# Minibinder mutations against an Arthrobacter nucleotidyl transferase domain protein

The target is a polymerase nucleotidyl transferase domain-containing protein from Arthrobacter, possibly represented here by one domain. Its site combines a hydrophobic helical patch with neighbouring strands and several charged side chains.

Target sequence: MRLVKKLANINRIESVAVFASVARGEERADSDVDLLVRPNPEASLFDLAQFAEDMEELLGHPVDVVSRRGLDSVRDRNILSEALEL

Starting 85-residue minibinder: MSRRKKRILKLVALAARINIKEKEPDPIYITRELLKKQFQNEDFQKEVLDYVKKIDEDVENFKKYFEDETMDELVEIAFKYLNQQ

This is the structural model for those sequences.
């Protein structure tokens, strides 16, 4: 996971977690890898988009990036509770 | 569409999906309608333009950069990209 942290830092992302099917061990060979990220305050949407693209190259699987900034602790508790920090 | 514009549209599609999921409670799937609303949004268009200006000078606005495609064509290309992964 050292490469993941390096790619995150380059793209102004403070932390990365997996969630959904990968976090539950239910992923299929063609499943997206769902990543929950905490961007720093200065990150743009294109920092996050570039991170998604970099992670697709690293993992060899499609990646879906979701930002913590839009999540609510009550509404989105399932995502937050299942997330596994990388 | 040029190779460069295809690359940019790929990043725009990824950015749109990220923005939609940040602002919409629990959308499981990104639809063409959600992408179209995002692509028509002025704040989103400004973020796209700001990015393009960093890598491609002399771009005045979103519509000018993608002038060879209709909005529906751009949405379709982005939707297909997001769903072919």
């Amino acid at each position: 996971m050292r490469l993941v942290k390096k790619l995150a830092n380059i793209n102004r992302i403070e932390s990365v977690a997996v969630f959904a099917s990968v976090a539950r061990g239910e992923e299929r060979a063609d499943s997206d890898v769902d990543l929950l990220v905490r961007p720093n305050p200065e990150a743009s949407l294109f920092d996050l988009a570039q991170f998604a693209e970099d992670m697709e190259e690293l993992l060899g699987h499609p990646v879906d990036v979701v930002s913590r900034r839009g999540l609510d602790s009550v509404r989105d508790r399932n995502i937050l509770s299942e997330a596994l920090e990388l | 569409m040029s190779r460069r514009k295809k690359r940019i549209l790929k990043l725009v599609a990824l950015a749109a999906r990220i923005n939609i999921k940040e602002k919409e409670p629990d959308p499981i799937y990104i639809t063409r309608e959600l992408l179209k609303k995002q692509f028509q949004n002025e704040d989103f268009q400004k973020e796209v333009l700001d990015y393009v200006k960093k890598i491609d000078e002399d771009v005045e606005n979103f519509k000018k950069y993608f002038e060879d495609e209709t909005m529906d064509e751009l949405v379709e290309i982005a939707f297909k990209y997001l769903n072919q992964q």

Binder helix 1 lies across target Leu45, Phe46 and Ala49 and forms salt bridges with target Glu53, Asp64 and Arg69. Binder helix 3 also meets target Leu45 and Phe46.

All structures are modelled, and effects on binding are computed from them, not measured. Each candidate mutates the baseline, the best binder so far.

## Helix 1 and its surroundings

Candidate 1 combines Ile18Val, Glu22Tyr and Val48Glu, and predicted affinity falls sharply. In the baseline, Ile18 nestles among target Leu45, Leu48, Ala49 and Val65, Glu22 pairs with target Arg69, and Val48 touches target Phe46. The variant has no reliable placement. A smaller hydrophobe, a missing salt bridge and a charge beside an aromatic ring could each contribute.

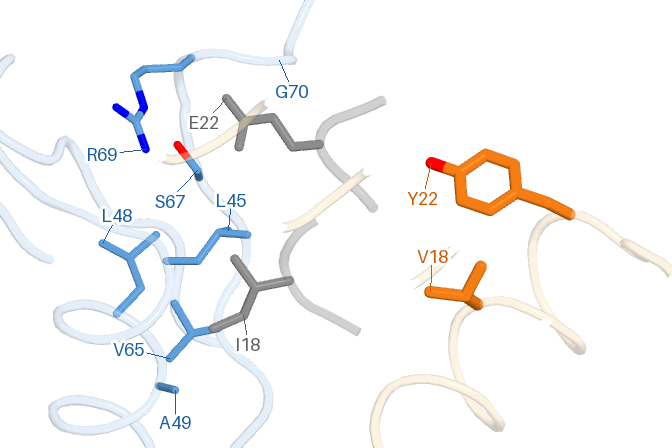
Ile18Val and Glu22Tyr overlaid on the baseline pose near target Leu45, Val65 and Arg69, with old side chains gray, new ones orange and target residues blue. In every panel, a dashed line is a polar contact in that particular model; the description keeps to bonds found in a majority of the models.

Candidate 2, Ile18Leu, gives a predicted loss. Leucine keeps isoleucine's target neighbours, though binder Gln85 leaves target Pro62. The local contacts do not explain the loss; isoleucine's branching may simply fit better.

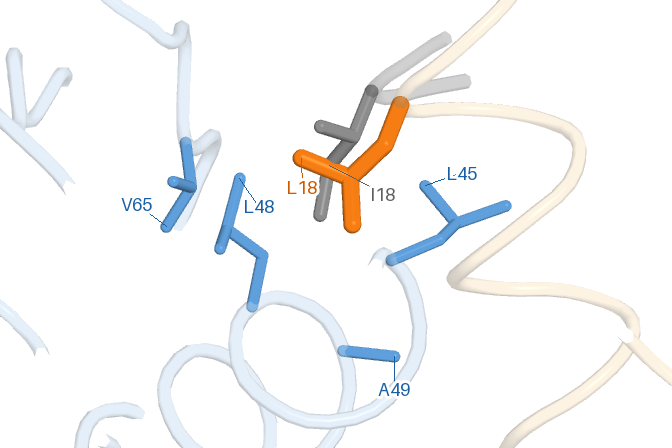
Ile18Leu among target Leu45, Leu48, Ala49 and Val65.

With Arg7Asn, Leu11Phe and Pro25Gln, candidate 3 shows a large predicted loss. Phe11 extends from target Phe46 and Ala49 to Gln50 and Glu53, and Gln25 meets target Arg75. However, Asn7 gives up the salt bridge to target Glu53, and binder Ile18 loses target Leu45 and Val65. The added contacts apparently cannot compensate.

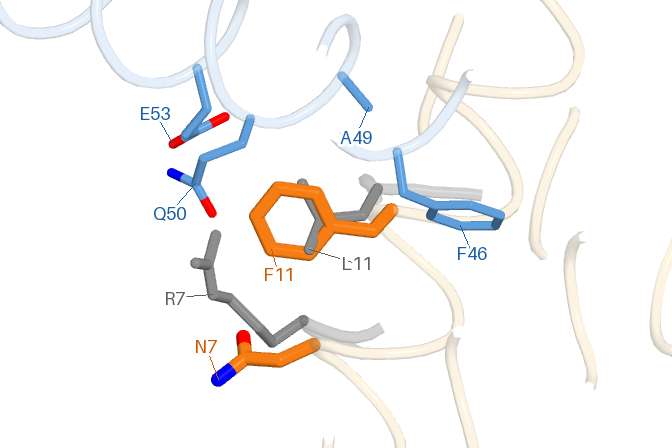
Leu11Phe and Arg7Asn beside target Phe46, Ala49, Gln50 and Glu53.

Candidate 4, Asn19Gln, leaves predicted affinity about level and is not kept. Both amides rest against target Leu45, so the extra methylene seems tolerated. Binder Gln85 again leaves target Pro62, suggesting that this contact matters little.

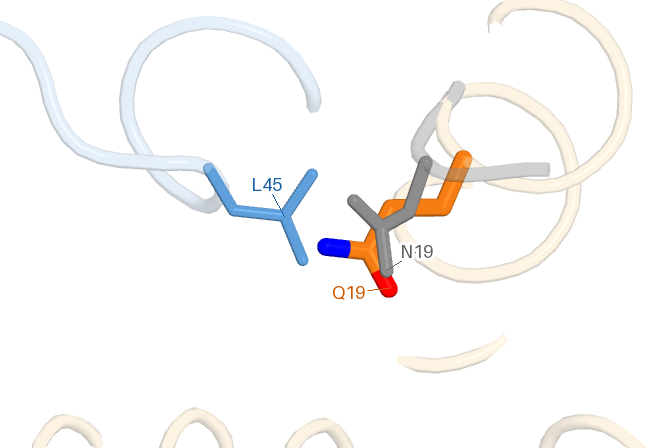
Asn19Gln beside target Leu45.

Candidate 5 introduces Ala15Met, and predicted affinity drops steeply. Alanine's methyl sits directly against target Leu45 and Phe46, whereas the variant finds no convincing binding mode. Methionine is probably too long for this close approach.

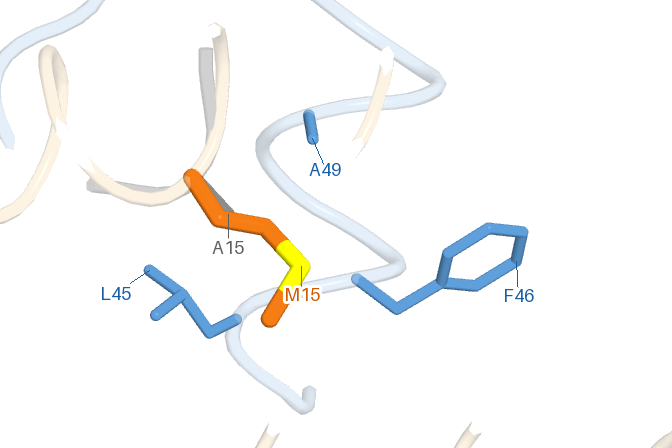
Ala15Met with target Leu45, Phe46 and Ala49.

Pro25Gln alone, in candidate 6, lowers predicted affinity. Proline, in the loop after helix 1, only grazes target Arg75, while glutamine lies against it. Fuller contact does not explain a loss, but proline may usefully stiffen the loop.

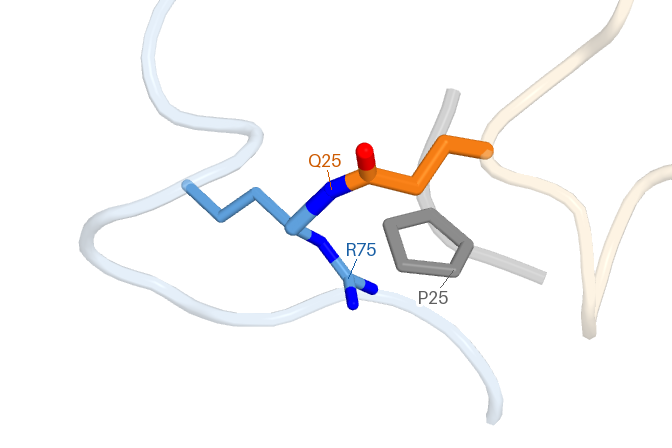
Pro25Gln beside target Arg75.

## The hydrophobic patch and its charged rim

Candidate 7, Phe44Leu, brings a large predicted loss. The baseline ring reaches from helix 3 to target Leu45, and with leucine the complex becomes uncertain. The ring may both cover the patch and brace the binder's helices.

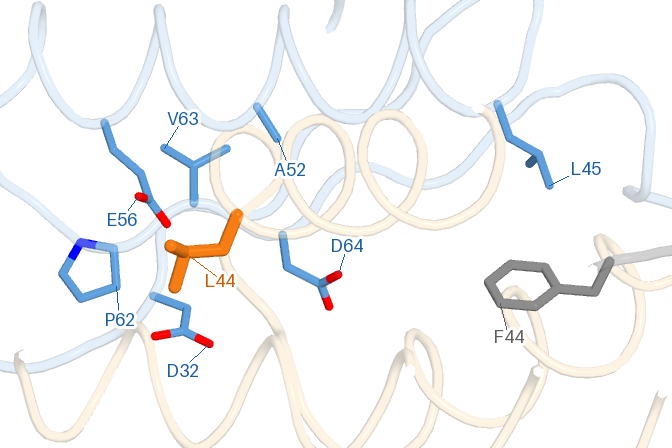
Phe44Leu overlaid on the baseline pose, with target residues including Leu45, Ala52 and Val63.

Predicted affinity falls sharply with Arg7Met in candidate 8. Methionine cannot replace arginine's salt bridge to target Glu53, and no dependable pose emerges. Together with candidate 3, this suggests that the charge pair helps position helix 1.

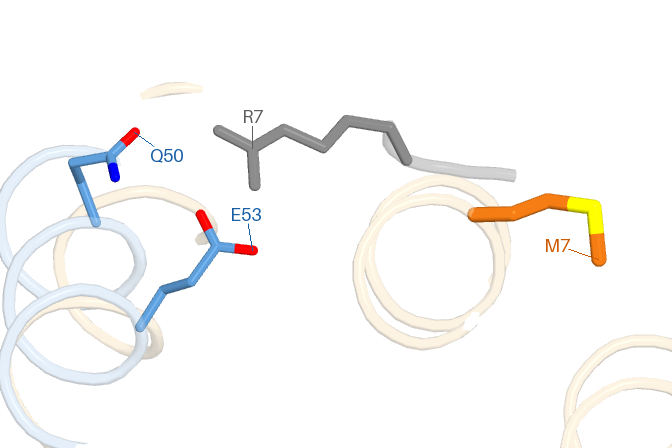
Arg7Met overlaid on the baseline pose near target Gln50 and Glu53.

Candidate 9 carries Lys21Met, Glu22Asp and Glu47Ala, with essentially unchanged predicted affinity. Met21 touches target Asp64 without lysine's salt bridge, Asp22 loses the bridge to target Arg69, and Ala47 leaves target Leu45. These contacts may be dispensable, or the effects may offset one another. The starting design remains the baseline.

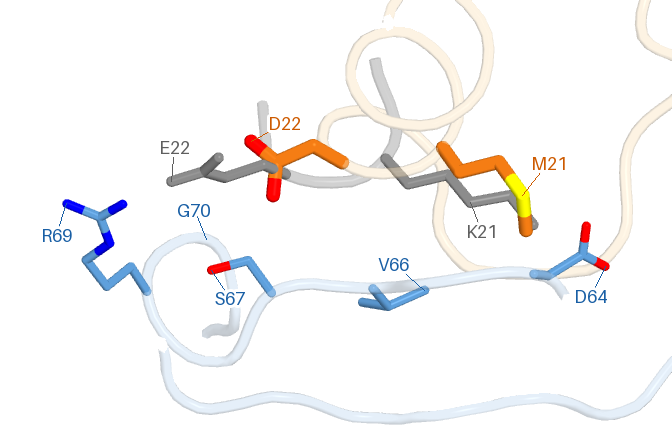
Glu22Asp and Lys21Met near target Asp64, Arg69 and Gly70.

Leu11Phe, Ala15Glu and Phe44Arg give candidate 10 a large predicted loss. The original side chains together cover target Leu45, Phe46 and Ala49; the variant cannot be placed reliably. Burying charges against this nonpolar surface is a plausible cost, although no mutation is isolated.

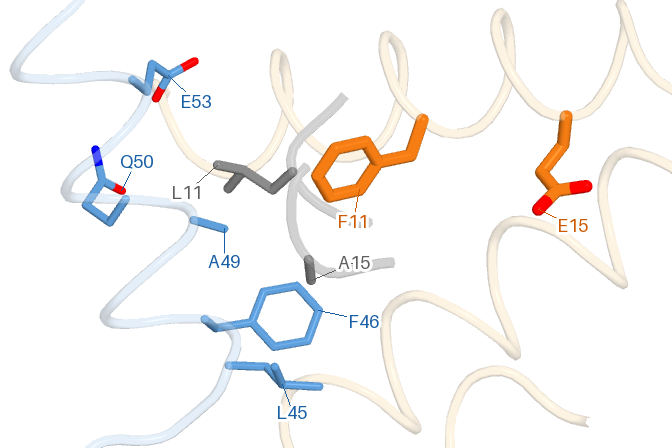
Leu11Phe and Ala15Glu overlaid on the baseline pose near target Leu45, Phe46 and Ala49.

Candidate 11 combines Arg7Lys, Asn19Tyr and Val48Ala, and predicted affinity falls far. The original residues contact target Glu53, Leu45 and Phe46, respectively, but the new arrangement is unresolved. Lysine preserves charge, leaving its shorter reach, tyrosine's bulk and alanine's reduced packing as possible causes.

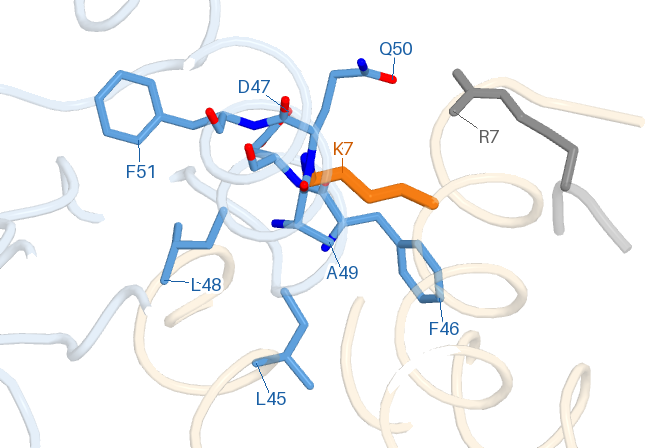
Arg7Lys overlaid on the baseline pose, with target Leu45 through Phe51.

Candidate 12 introduces Lys21Arg, and predicted affinity rises. Lysine pairs with target Asp64 alone. Arginine keeps that bridge, adds another to target Asp34 and rests against target Val66. Its broad guanidinium group probably suits the neighbouring carboxylates because it can engage both. This becomes the baseline.

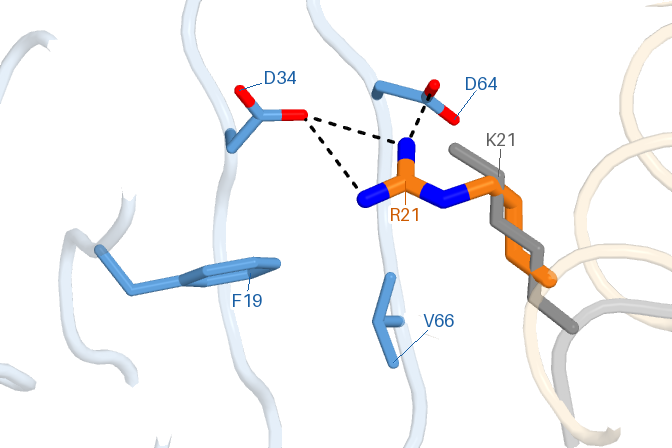
Lys21Arg with target Phe19, Asp34, Asp64 and Val66.

Candidate 13 adds Val12Ile, Glu47Gln and Glu57Met for a predicted gain. Position 12 still touches target Phe46, position 47 still touches target Leu45, and loop position 57 remains without a steady partner. Binder Lys10 gains a salt bridge to target Glu56, while binder Lys54 approaches the like-charged target Arg12. Fuller packing or less negative charge near an acidic site could help, but the effects cannot be separated. All three mutations join Arg21 in the baseline.

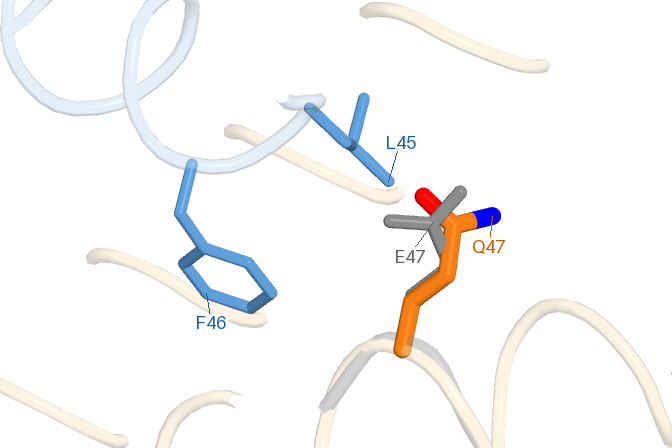
Glu47Gln beside target Leu45 and Phe46.

## The face of helix 1 and the following loop

With Leu11Arg, Arg17Lys and Ile18Thr, candidate 14 has a large predicted loss. Arg11 gains polar bonds to target Gln50 and Glu53 but leaves Ala49. Lys17 bridges target Asp32 and Asp64, giving up Glu56 and the backbone hydrogen bond to Val63. Thr18 loses target Ala49 and Val65. New charge pairs seem a poor exchange for the packing and backbone bond.

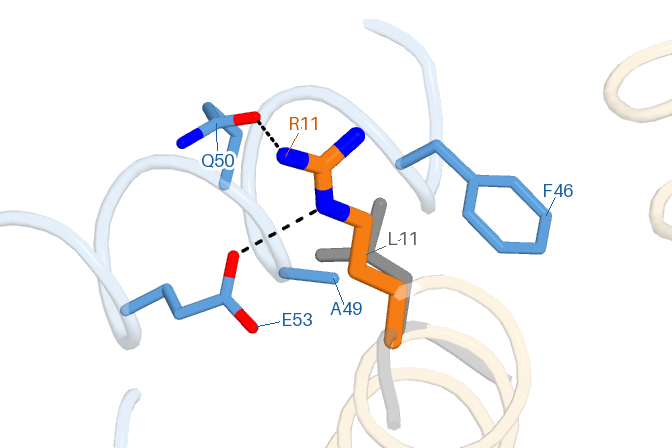
Leu11Arg with target Phe46, Ala49, Gln50 and Glu53.

Candidate 15 carries Lys10Arg, Arg17Glu and Phe44Ile, and predicted affinity drops steeply. No trustworthy pose remains. Lys10 and Arg17 had paired with target Glu56, and Arg17 also with target Asp64, so Glu17 would probably be repelled. Removing the ring beside target Leu45 may also hurt, as in candidate 7.

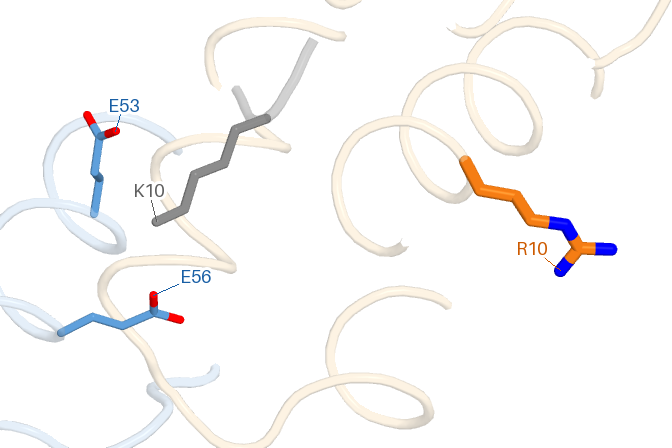
Lys10Arg overlaid on the baseline pose near target Glu53 and Glu56.

Ile28Arg lowers predicted affinity in candidate 16. Neither side chain at this loop position holds a target contact. Binder Glu22 regains its bridge to target Arg69, but Arg21 loses target Asp34 and Val66, and binder Leu14 leaves target Glu53. The effect is probably an indirect shift in how helix 1 sits.

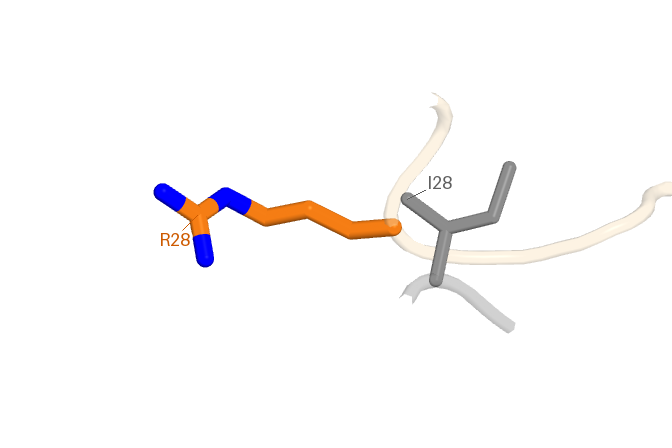
Ile28Arg, with no target residue close enough to draw.

Candidate 17 combines Ala15Leu, Ile18Leu and Pro27Met, and the predicted loss is large. In the baseline, Ala15 and Ile18 meet the hydrophobic patch and Pro27 touches target Ala20; the variant's placement is uncertain. Crowding at position 15 would echo candidate 5, though Ile18Leu was also unfavorable alone.

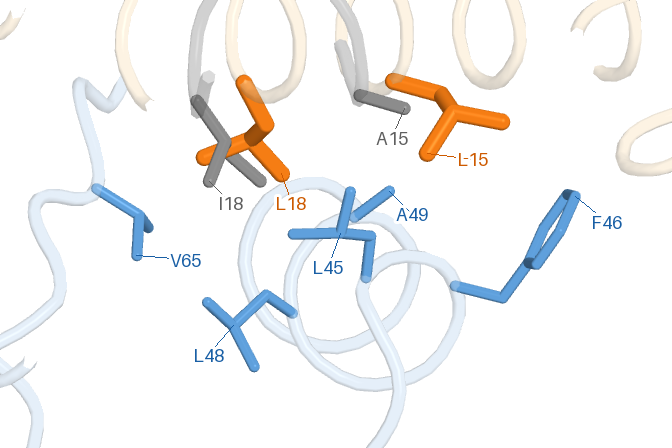
Ile18Leu and Ala15Leu near target Leu45, Phe46 and Val65.

For candidate 18, with Ile12Val, Arg17Trp and Pro25Met, predicted affinity falls. Val12 retains target Phe46, and Met25 reaches target Val66 as well as Leu71. Trp17 hydrogen-bonds to target Asp64 but lacks arginine's salt bridges and backbone bond, and binder Lys10 loses target Glu56. The thinner polar network may outweigh the extra loop packing.

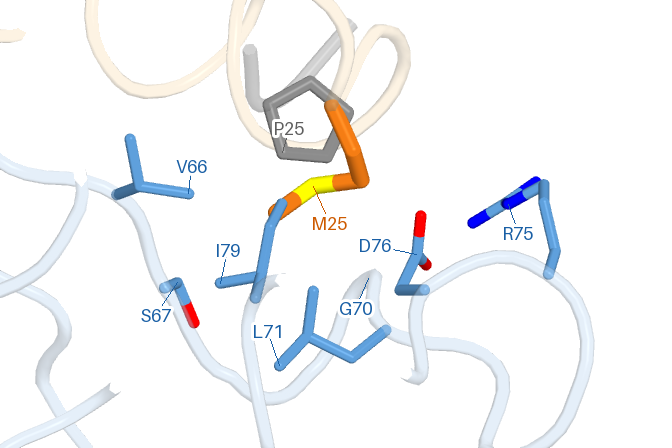
Pro25Met near target Val66, Leu71 and Arg75.

Candidate 19, Leu11Tyr, gives a predicted loss. Tyrosine keeps leucine's neighbours and adds hydrogen bonds to target Gln50 and Glu53. Meanwhile, binder Leu14 loses target Glu53 and binder Ile18 loses target Ala49, suggesting that the larger ring disturbs packing further along the helix.

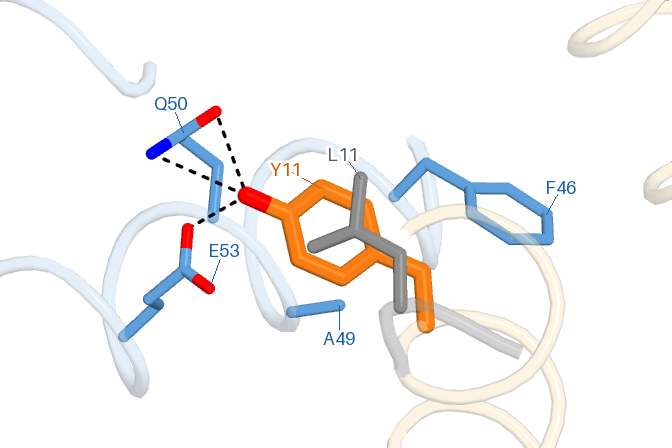
Leu11Tyr with target Phe46, Ala49, Gln50 and Glu53.

## The whole interface

The best design is candidate 13, carrying Val12Ile, Lys21Arg, Glu47Gln and Glu57Met. Its predicted affinity is far above that of the start, and its interface is modelled with confidence.

Final sequence: MSRRKKRILKLIALAARINIREKEPDPIYITRELLKKQFQNEDFQKQVLDYVKKIDMDVENFKKYFEDETMDELVEIAFKYLNQQ

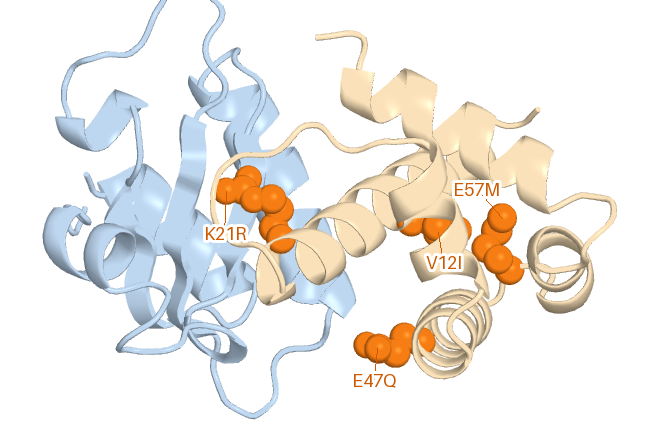
The final complex, with the target pale blue, the binder pale orange and side chains that differ from the start as orange spheres.

The predictions favor a closely fitted nonpolar face over target Leu45, Phe46 and Ala49. On the binder, that means leucine at 11, a small alanine at 15, isoleucine at 18 and phenylalanine at 44, with Ile12, Val48 and Tyr51 around target Phe46.

Around that face, they favor long, positive side chains: binder Arg7 for target Glu53, Arg17 for target Glu56, Asp64 and the Val63 backbone, and Arg21 for target Asp34 and Asp64. Single mutations support positions 7 and 21, while the case for 17 rests on combinations. Binder positions 19, 22 and 47 appear more tolerant.

The predictions disfavor bulk at binder position 15, charges against the hydrophobic patch, tyrosine at 11, and the loop mutations Pro25Gln and Ile28Arg. An added contact is most promising when it leaves the existing packing and charge pairs intact.